The starting design is a nanobody (VHH) set against an archaeal DUF424 domain-containing protein. Residues are numbered sequentially along each chain, not by an antibody numbering scheme.

Target: MIAKIHEIDYRTILAVCDKEHLGKEFEEGEIFFKVSERFYKGKEVTKKELEELLQQADSINLFGNKCVEVALNQKLISEKNIILIKGIKHAQIYRV

Starting design: EVQLVESGGGLVQAGGSLRLSCVASGIFAIMVEMAWYRQPPGNERDWVATIDDEGTEYADSVKGRFTVSRDNAKNTLYLQMNSLEPEDTATYYCWDQFRTIWGQGTLVTVSS

Modelled complex:
Amino acid sequence: MIAKIHEIDYRTILAVCDKEHLGKEFEEGEIFFKVSERFYKGKEVTKKELEELLQQADSINLFGNKCVEVALNQKLISEKNIILIKGIKHAQIYRV
Amino acid sequence: EVQLVESGGGLVQAGGSLRLSCVASGIFAIMVEMAWYRQPPGNERDWVATIDDEGTEYADSVKGRFTVSRDNAKNTLYLQMNSLEPEDTATYYCWDQFRTIWGQGTLVTVSS
């Protein structure tokens, strides 16, 4: 899994994707999604490293079945927070 | 909920200029990576320009003519379009990568 930390306006935003999706575009009906390298390309992380990052971030953006399942298992998101794009899970959490 | 609203589109003659705006509204509408896309009539949506805190990037077809910028205090993304050509005719959309949302679009028509 690939994780990038964005620090903007004293907030930590965590962008995570499964490695195989990085840089790809997905189009389904009127939904368009790009796994932007500018946004997602950071360090390769283990499940345990991701679990720690997920607890620390103010906001989280996840693309991929693996990284989304990690957040689900930690109860940081629920099924209602997940959408599917070409059968791939995407989830977002915004913390104030 | 965050919403993106584009404005500034219209009819302009070839060689003219337009400035598009995209206002992000909602609680904590923070801009991380923002982009402009355009959809010419009867065609697919094409990437135009991207801006983030590391810089800007442009499609080859608009380099030197278009400038993307942003005002974080106003949560507003801009596209300055100079030296417009009829081929620039399209509906222009702003894209928020962080929130994974599109605006409604603004139509630009460039007449010869």

The binder's CDR1 rests on target residues including His6, Ile8 and Phe39, while its CDR2 forms salt bridges with target Lys4 and Arg38. CDR3 lies across target Phe33, Phe39 and Tyr94, and the framework covers target Phe32.

All structures and binding changes here are computed predictions, and none has been confirmed by measurement. Each step edits one binder residue in the current lead, initially the starting design.

## Step 1: position 52

Does Asp52→His leave binding intact?

Prediction: No, it impairs binding. Asp52 in CDR2 forms a salt bridge with target Arg38, which a largely neutral histidine cannot replace. The edited design has no reliable pose, so this explanation is tentative.

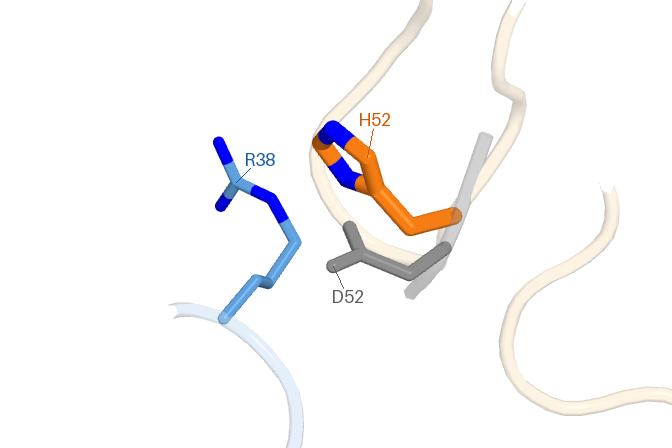
Asp52→His beside target Arg38, with the old side chain in gray, the new one in orange and the target in blue. Dashes in these pictures mark polar contacts in a single prediction; some don't hold up in repeat predictions, and the text doesn't count them.

## Step 2: position 100

Does Thr100→Ile push affinity up or down?

Prediction: Down. Thr100 in CDR3 touches target Phe33 and Gln92 and hydrogen-bonds to target His90. Isoleucine sits against Phe33, Ile85 and His90 but has no hydroxyl, and the lost hydrogen bond may outweigh the added hydrophobic contact.

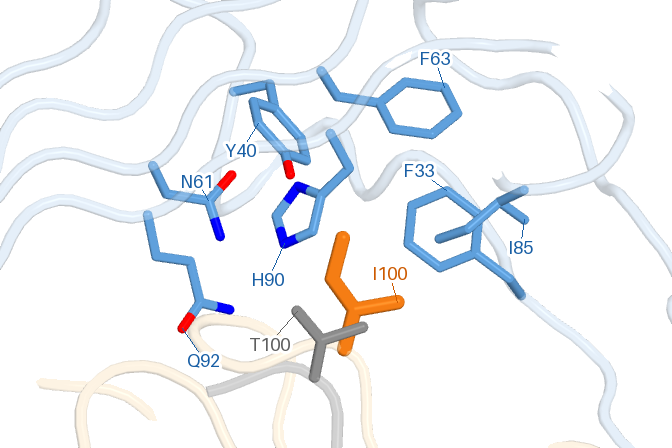
Thr100→Ile among target Phe33, Ile85, His90 and Gln92.

## Step 3: position 28

Is Phe28→Tyr an upgrade over the current lead for binding?

Prediction: No, it's a sideways move. The CDR1 ring leaves target Val96 for target Arg11 and Tyr94, apparently trading one contact patch for a comparable one. The edit is not kept.

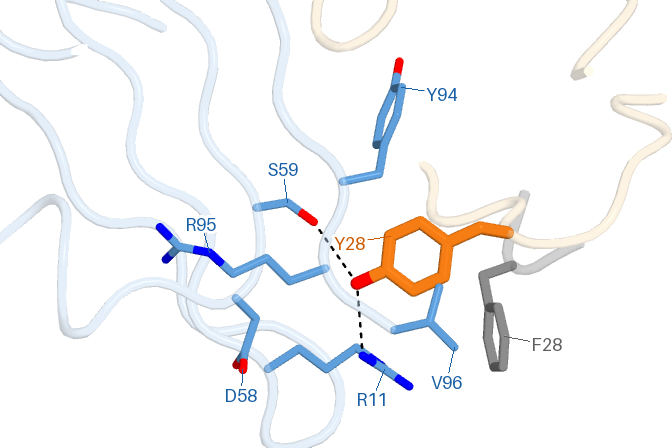
Phe28→Tyr near target Arg11, Tyr94 and Val96.

## Step 4: position 56

Does Thr56→Leu leave binding intact?

Prediction: Yes, essentially untouched. Both side chains at this CDR2 position only graze target Arg38, so there is probably little to gain or lose. The starting design remains the lead.

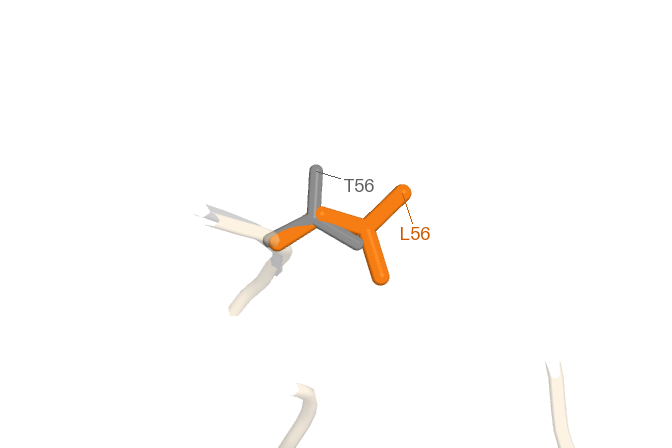
Thr56→Leu, with no target residue close enough to be drawn.

## Step 5: position 99

Which way does Arg99→Asn move affinity?

Prediction: Up. Arg99 in CDR3 simply leans on target Tyr94. Asparagine hydrogen-bonds to that tyrosine, and its backbone bonds to target Gln92. The shorter, neutral residue may seat the loop more closely against this strand. Elsewhere, binder Val32, Asp53 and Phe98 gain contacts, while binder Ile30 leaves target Ile8. This design becomes the current lead.

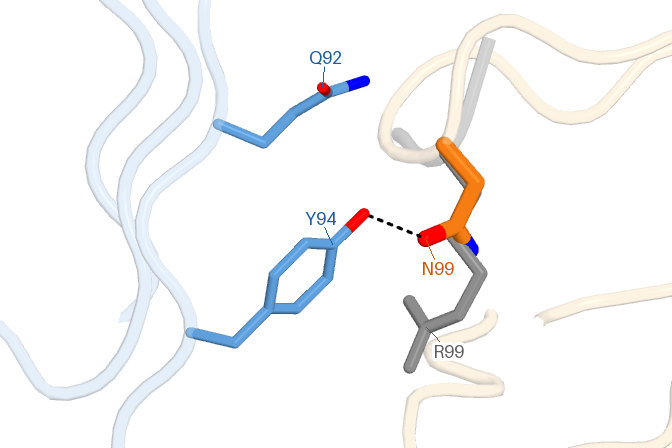
Arg99→Asn beside target Gln92 and Tyr94.

## Step 6: position 30

Is Ile30→Val an upgrade for binding?

Prediction: No, it's a downgrade. In the current lead, Ile30 of CDR1 rests against target Ile13. Valine, one carbon smaller, only brushes target Ile8 and Arg11, suggesting that this hydrophobic contact needs the longer reach.

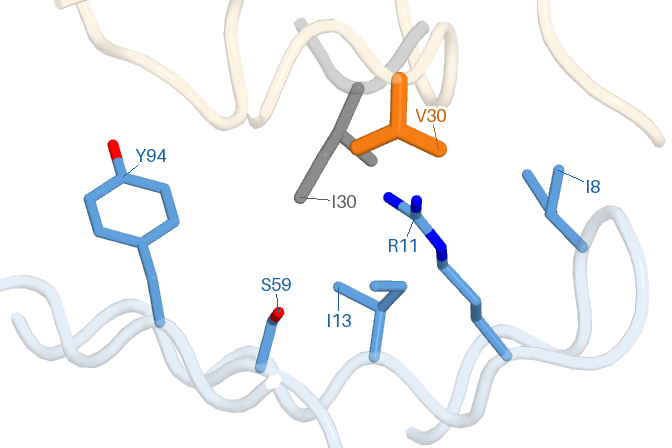
Ile30→Val near target Ile8, Arg11 and Ile13.

## Step 7: position 33

Does binding survive Glu33→Trp intact?

Prediction: No, it suffers. Glu33 in CDR1 hydrogen-bonds to target Ser36 and the backbone of target Phe39. Tryptophan gives up both bonds and lies against target His6, Ile8, Ile13 and Phe39. Binder Ile30 and Val32 lose contacts on that same patch, so the ring seems to displace its neighbors.

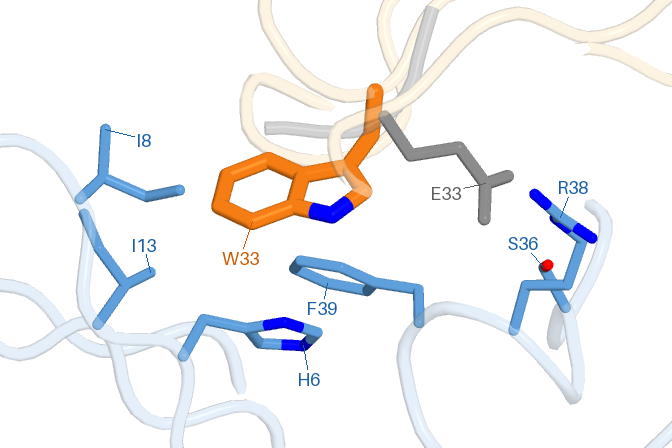
Glu33→Trp among target His6, Ile8, Ile13, Ser36 and Phe39.

## Step 8: position 52

Would you expect Asp52→Tyr to raise or lower affinity?

Prediction: Lower it, by a wide margin. Tyrosine touches target Arg38 but cannot form aspartate's salt bridge, and the backbone bond from binder Gly55 to Arg38 also goes. Binder Glu33 picks up a salt bridge to the arginine, apparently without compensating. Together with the histidine result, this suggests that position 52 needs a small acidic side chain.

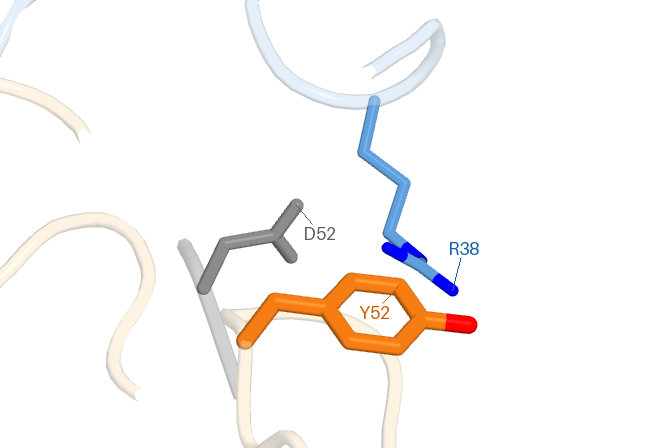
Asp52→Tyr beside target Arg38.

## Step 9: position 57

Does Glu57→Tyr improve on the current lead?

Prediction: No, it's a downgrade. The salt bridge from this CDR2 glutamate to target Arg38 becomes a simple ring contact. Binder Asp52 and Gly55 lose their bonds to Arg38 too, suggesting that the three hold it as a network. A new hydrogen bond from binder Asp53 to target His6 does not appear to cover the loss.

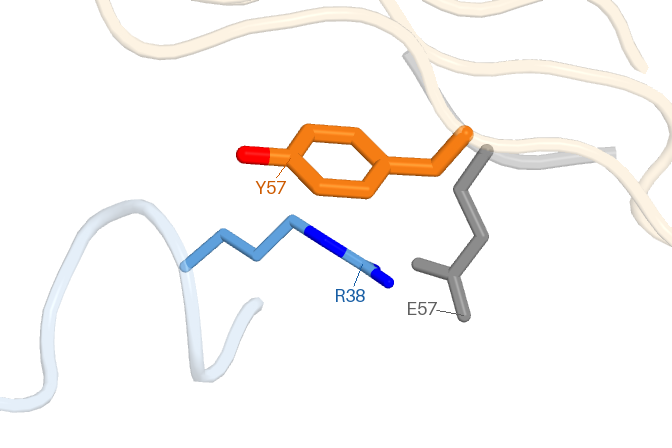
Glu57→Tyr beside target Arg38.

## Step 10: position 54

Does Glu54→Trp leave binding intact?

Prediction: No, it impairs binding severely. Glu54 in CDR2 pairs with the positive charge of target Lys4. Tryptophan lies against target Lys4 and His6 but offers no countercharge, which probably accounts for the drop.

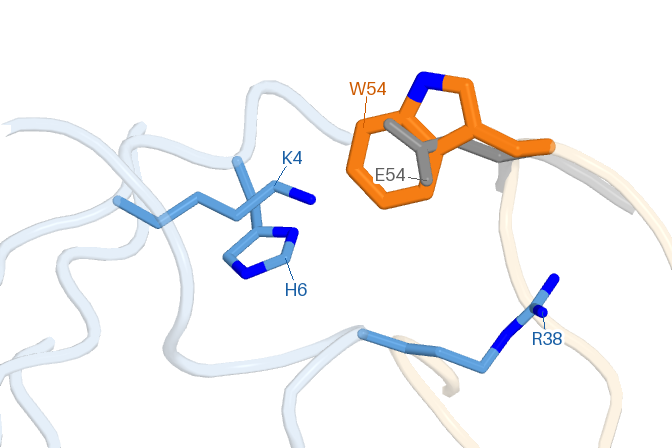
Glu54→Trp near target Lys4, His6 and Arg38.

## Step 11: position 53

Does Asp53→Glu push affinity up or down?

Prediction: Up. Asp53 in CDR2 touches target Ile8. Glutamate keeps that contact, rests against target His6 and hydrogen-bonds to it. The extra methylene seems to bring the same charge within reach of the histidine. The current lead now carries Asp53→Glu/Arg99→Asn.

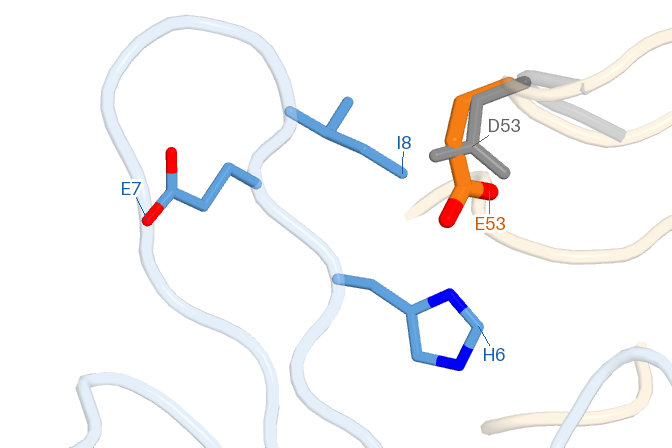
Asp53→Glu beside target His6 and Ile8.

## Step 12: position 97

Is Gln97→Tyr an upgrade for binding?

Prediction: No, it's a downgrade. Gln97 in CDR3 hydrogen-bonds to the backbone of target Lys34 while touching target Phe39. Tyrosine contacts Ser36 and Phe39 but loses that bond, a likely cost. Binder Trp95 also comes away from target Phe33.

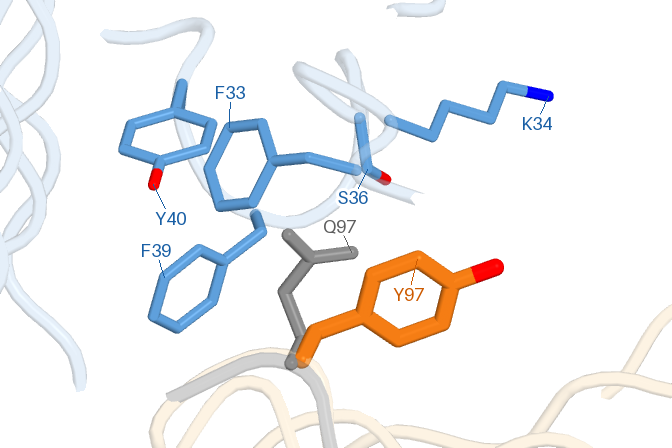
Gln97→Tyr among target Phe33, Lys34, Ser36 and Phe39.

## Step 13: position 97

Does Gln97→Val preserve binding?

Prediction: No, it weakens it. Valine still touches target Phe39, but its side chain cannot bond to the target's Lys34 backbone. Since a small replacement falls short just as a large one does, the missing bond is a better explanation than crowding alone.

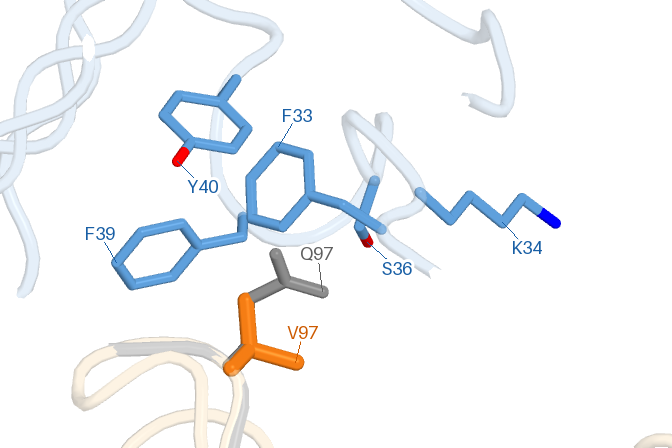
Gln97→Val near target Lys34 and Phe39.

## Step 14: position 100

Which way does Thr100→Trp move affinity?

Prediction: Down. In the current lead, Thr100 hydrogen-bonds to target His90 and Gln92. Tryptophan reaches a broad patch, including target Phe33, Val35, Phe63 and Ile85, and bonds to target Tyr40. Yet threonine's bonds disappear, and binder Phe98 loses touch with Gln92. As with isoleucine, hydrophobic surface seems a poor trade for the hydroxyl.

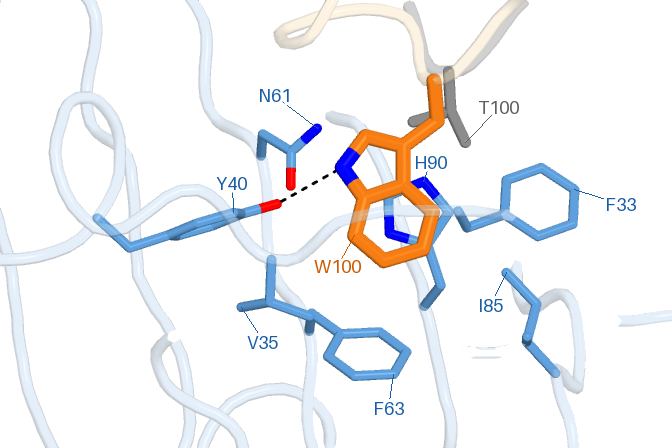
Thr100→Trp among target Phe33, Val35, Tyr40, Phe63, Ile85 and His90.

## Step 15: position 97

Does Gln97→His improve on the current lead?

Prediction: No, it's a large downgrade. Histidine keeps the contact with target Phe39, and its backbone bonds to target Asn61. Although polar, it also misses the target's Lys34 backbone, so glutamine's reach and geometry probably matter. The contacts do not clearly explain why it fares worse than tyrosine or valine.

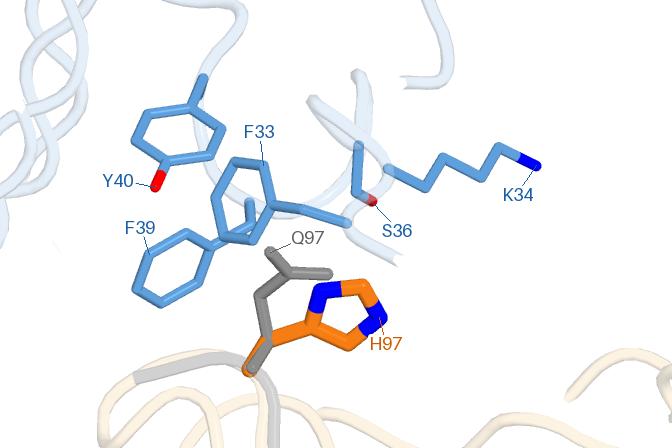
Gln97→His near target Lys34, Ser36 and Phe39.

## Step 16: position 53

Does Glu53→Tyr leave binding intact?

Prediction: No, it impairs binding severely. Like glutamate, tyrosine bonds to target His6 and touches target Ile8, so its own contacts do not explain the drop. Lost charge or added bulk may contribute, as may the lost contacts of binder Val32 with target Ile13 and binder Phe98 with target Gln92.

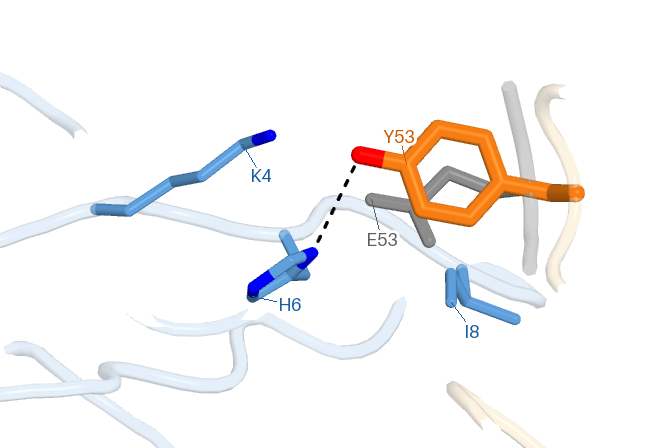
Glu53→Tyr near target Lys4, His6 and Ile8.

## Step 17: position 57

With Glu53 now in the lead, does Glu57→Tyr push affinity up or down?

Prediction: Down, sharply. As in step 9, a ring contact replaces the salt bridge to target Arg38, and binder Asp52 and Gly55 lose their bonds to it. Binder Phe98 also leaves target Gln92. The repeat supports the idea that Glu57 helps hold the Arg38 network together.

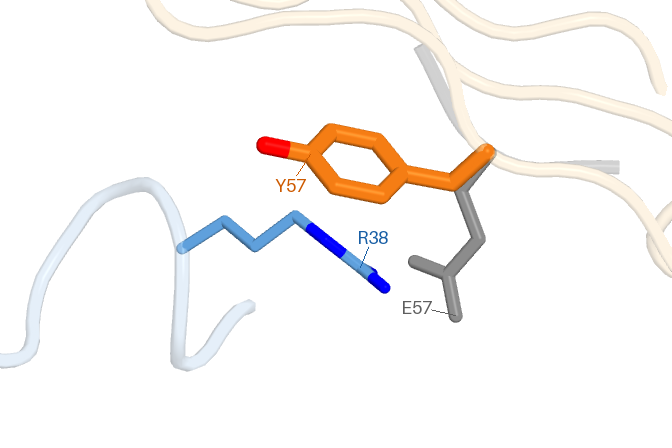
Glu57→Tyr next to target Arg38.

## What this target wants

The best design carries Asp53→Glu/Arg99→Asn. It is predicted to bind far better than the starting design, and its interface is modelled with confidence.

Final design: EVQLVESGGGLVQAGGSLRLSCVASGIFAIMVEMAWYRQPPGNERDWVATIDEEGTEYADSVKGRFTVSRDNAKNTLYLQMNSLEPEDTATYYCWDQFNTIWGQGTLVTVSS

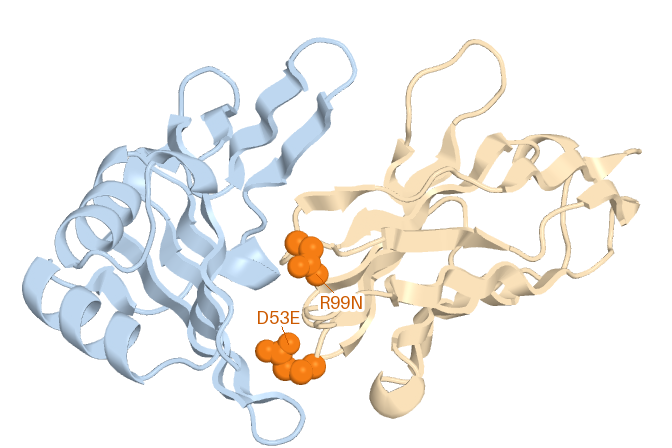
The final complex, with the target in pale blue, the binder in pale orange and the side chains that differ from the start as orange spheres.

The predictions favor an acidic CDR2: binder Asp52 and Glu57 around target Arg38, Glu54 against target Lys4, and Glu53 reaching target His6. They also favor well-placed hydrogen bonds, from binder Glu33 to target Ser36 and the Phe39 backbone, Gln97 to the target's Lys34 backbone, Asn99 to target Gln92 and Tyr94, and Thr100 to target His90 and Gln92.

For hydrophobic contact, they prefer isoleucine to valine at binder position 30, against target Ile13. Binder Val32, Tyr37, Trp95, Phe98 and Trp102 supply further packing but were never edited. Positions 28 and 56 tolerate the edits tried.

Above all, the predictions argue against replacing a salt bridge or a well-placed hydrogen bond with an aromatic or hydrophobic side chain, even one that touches more of the target.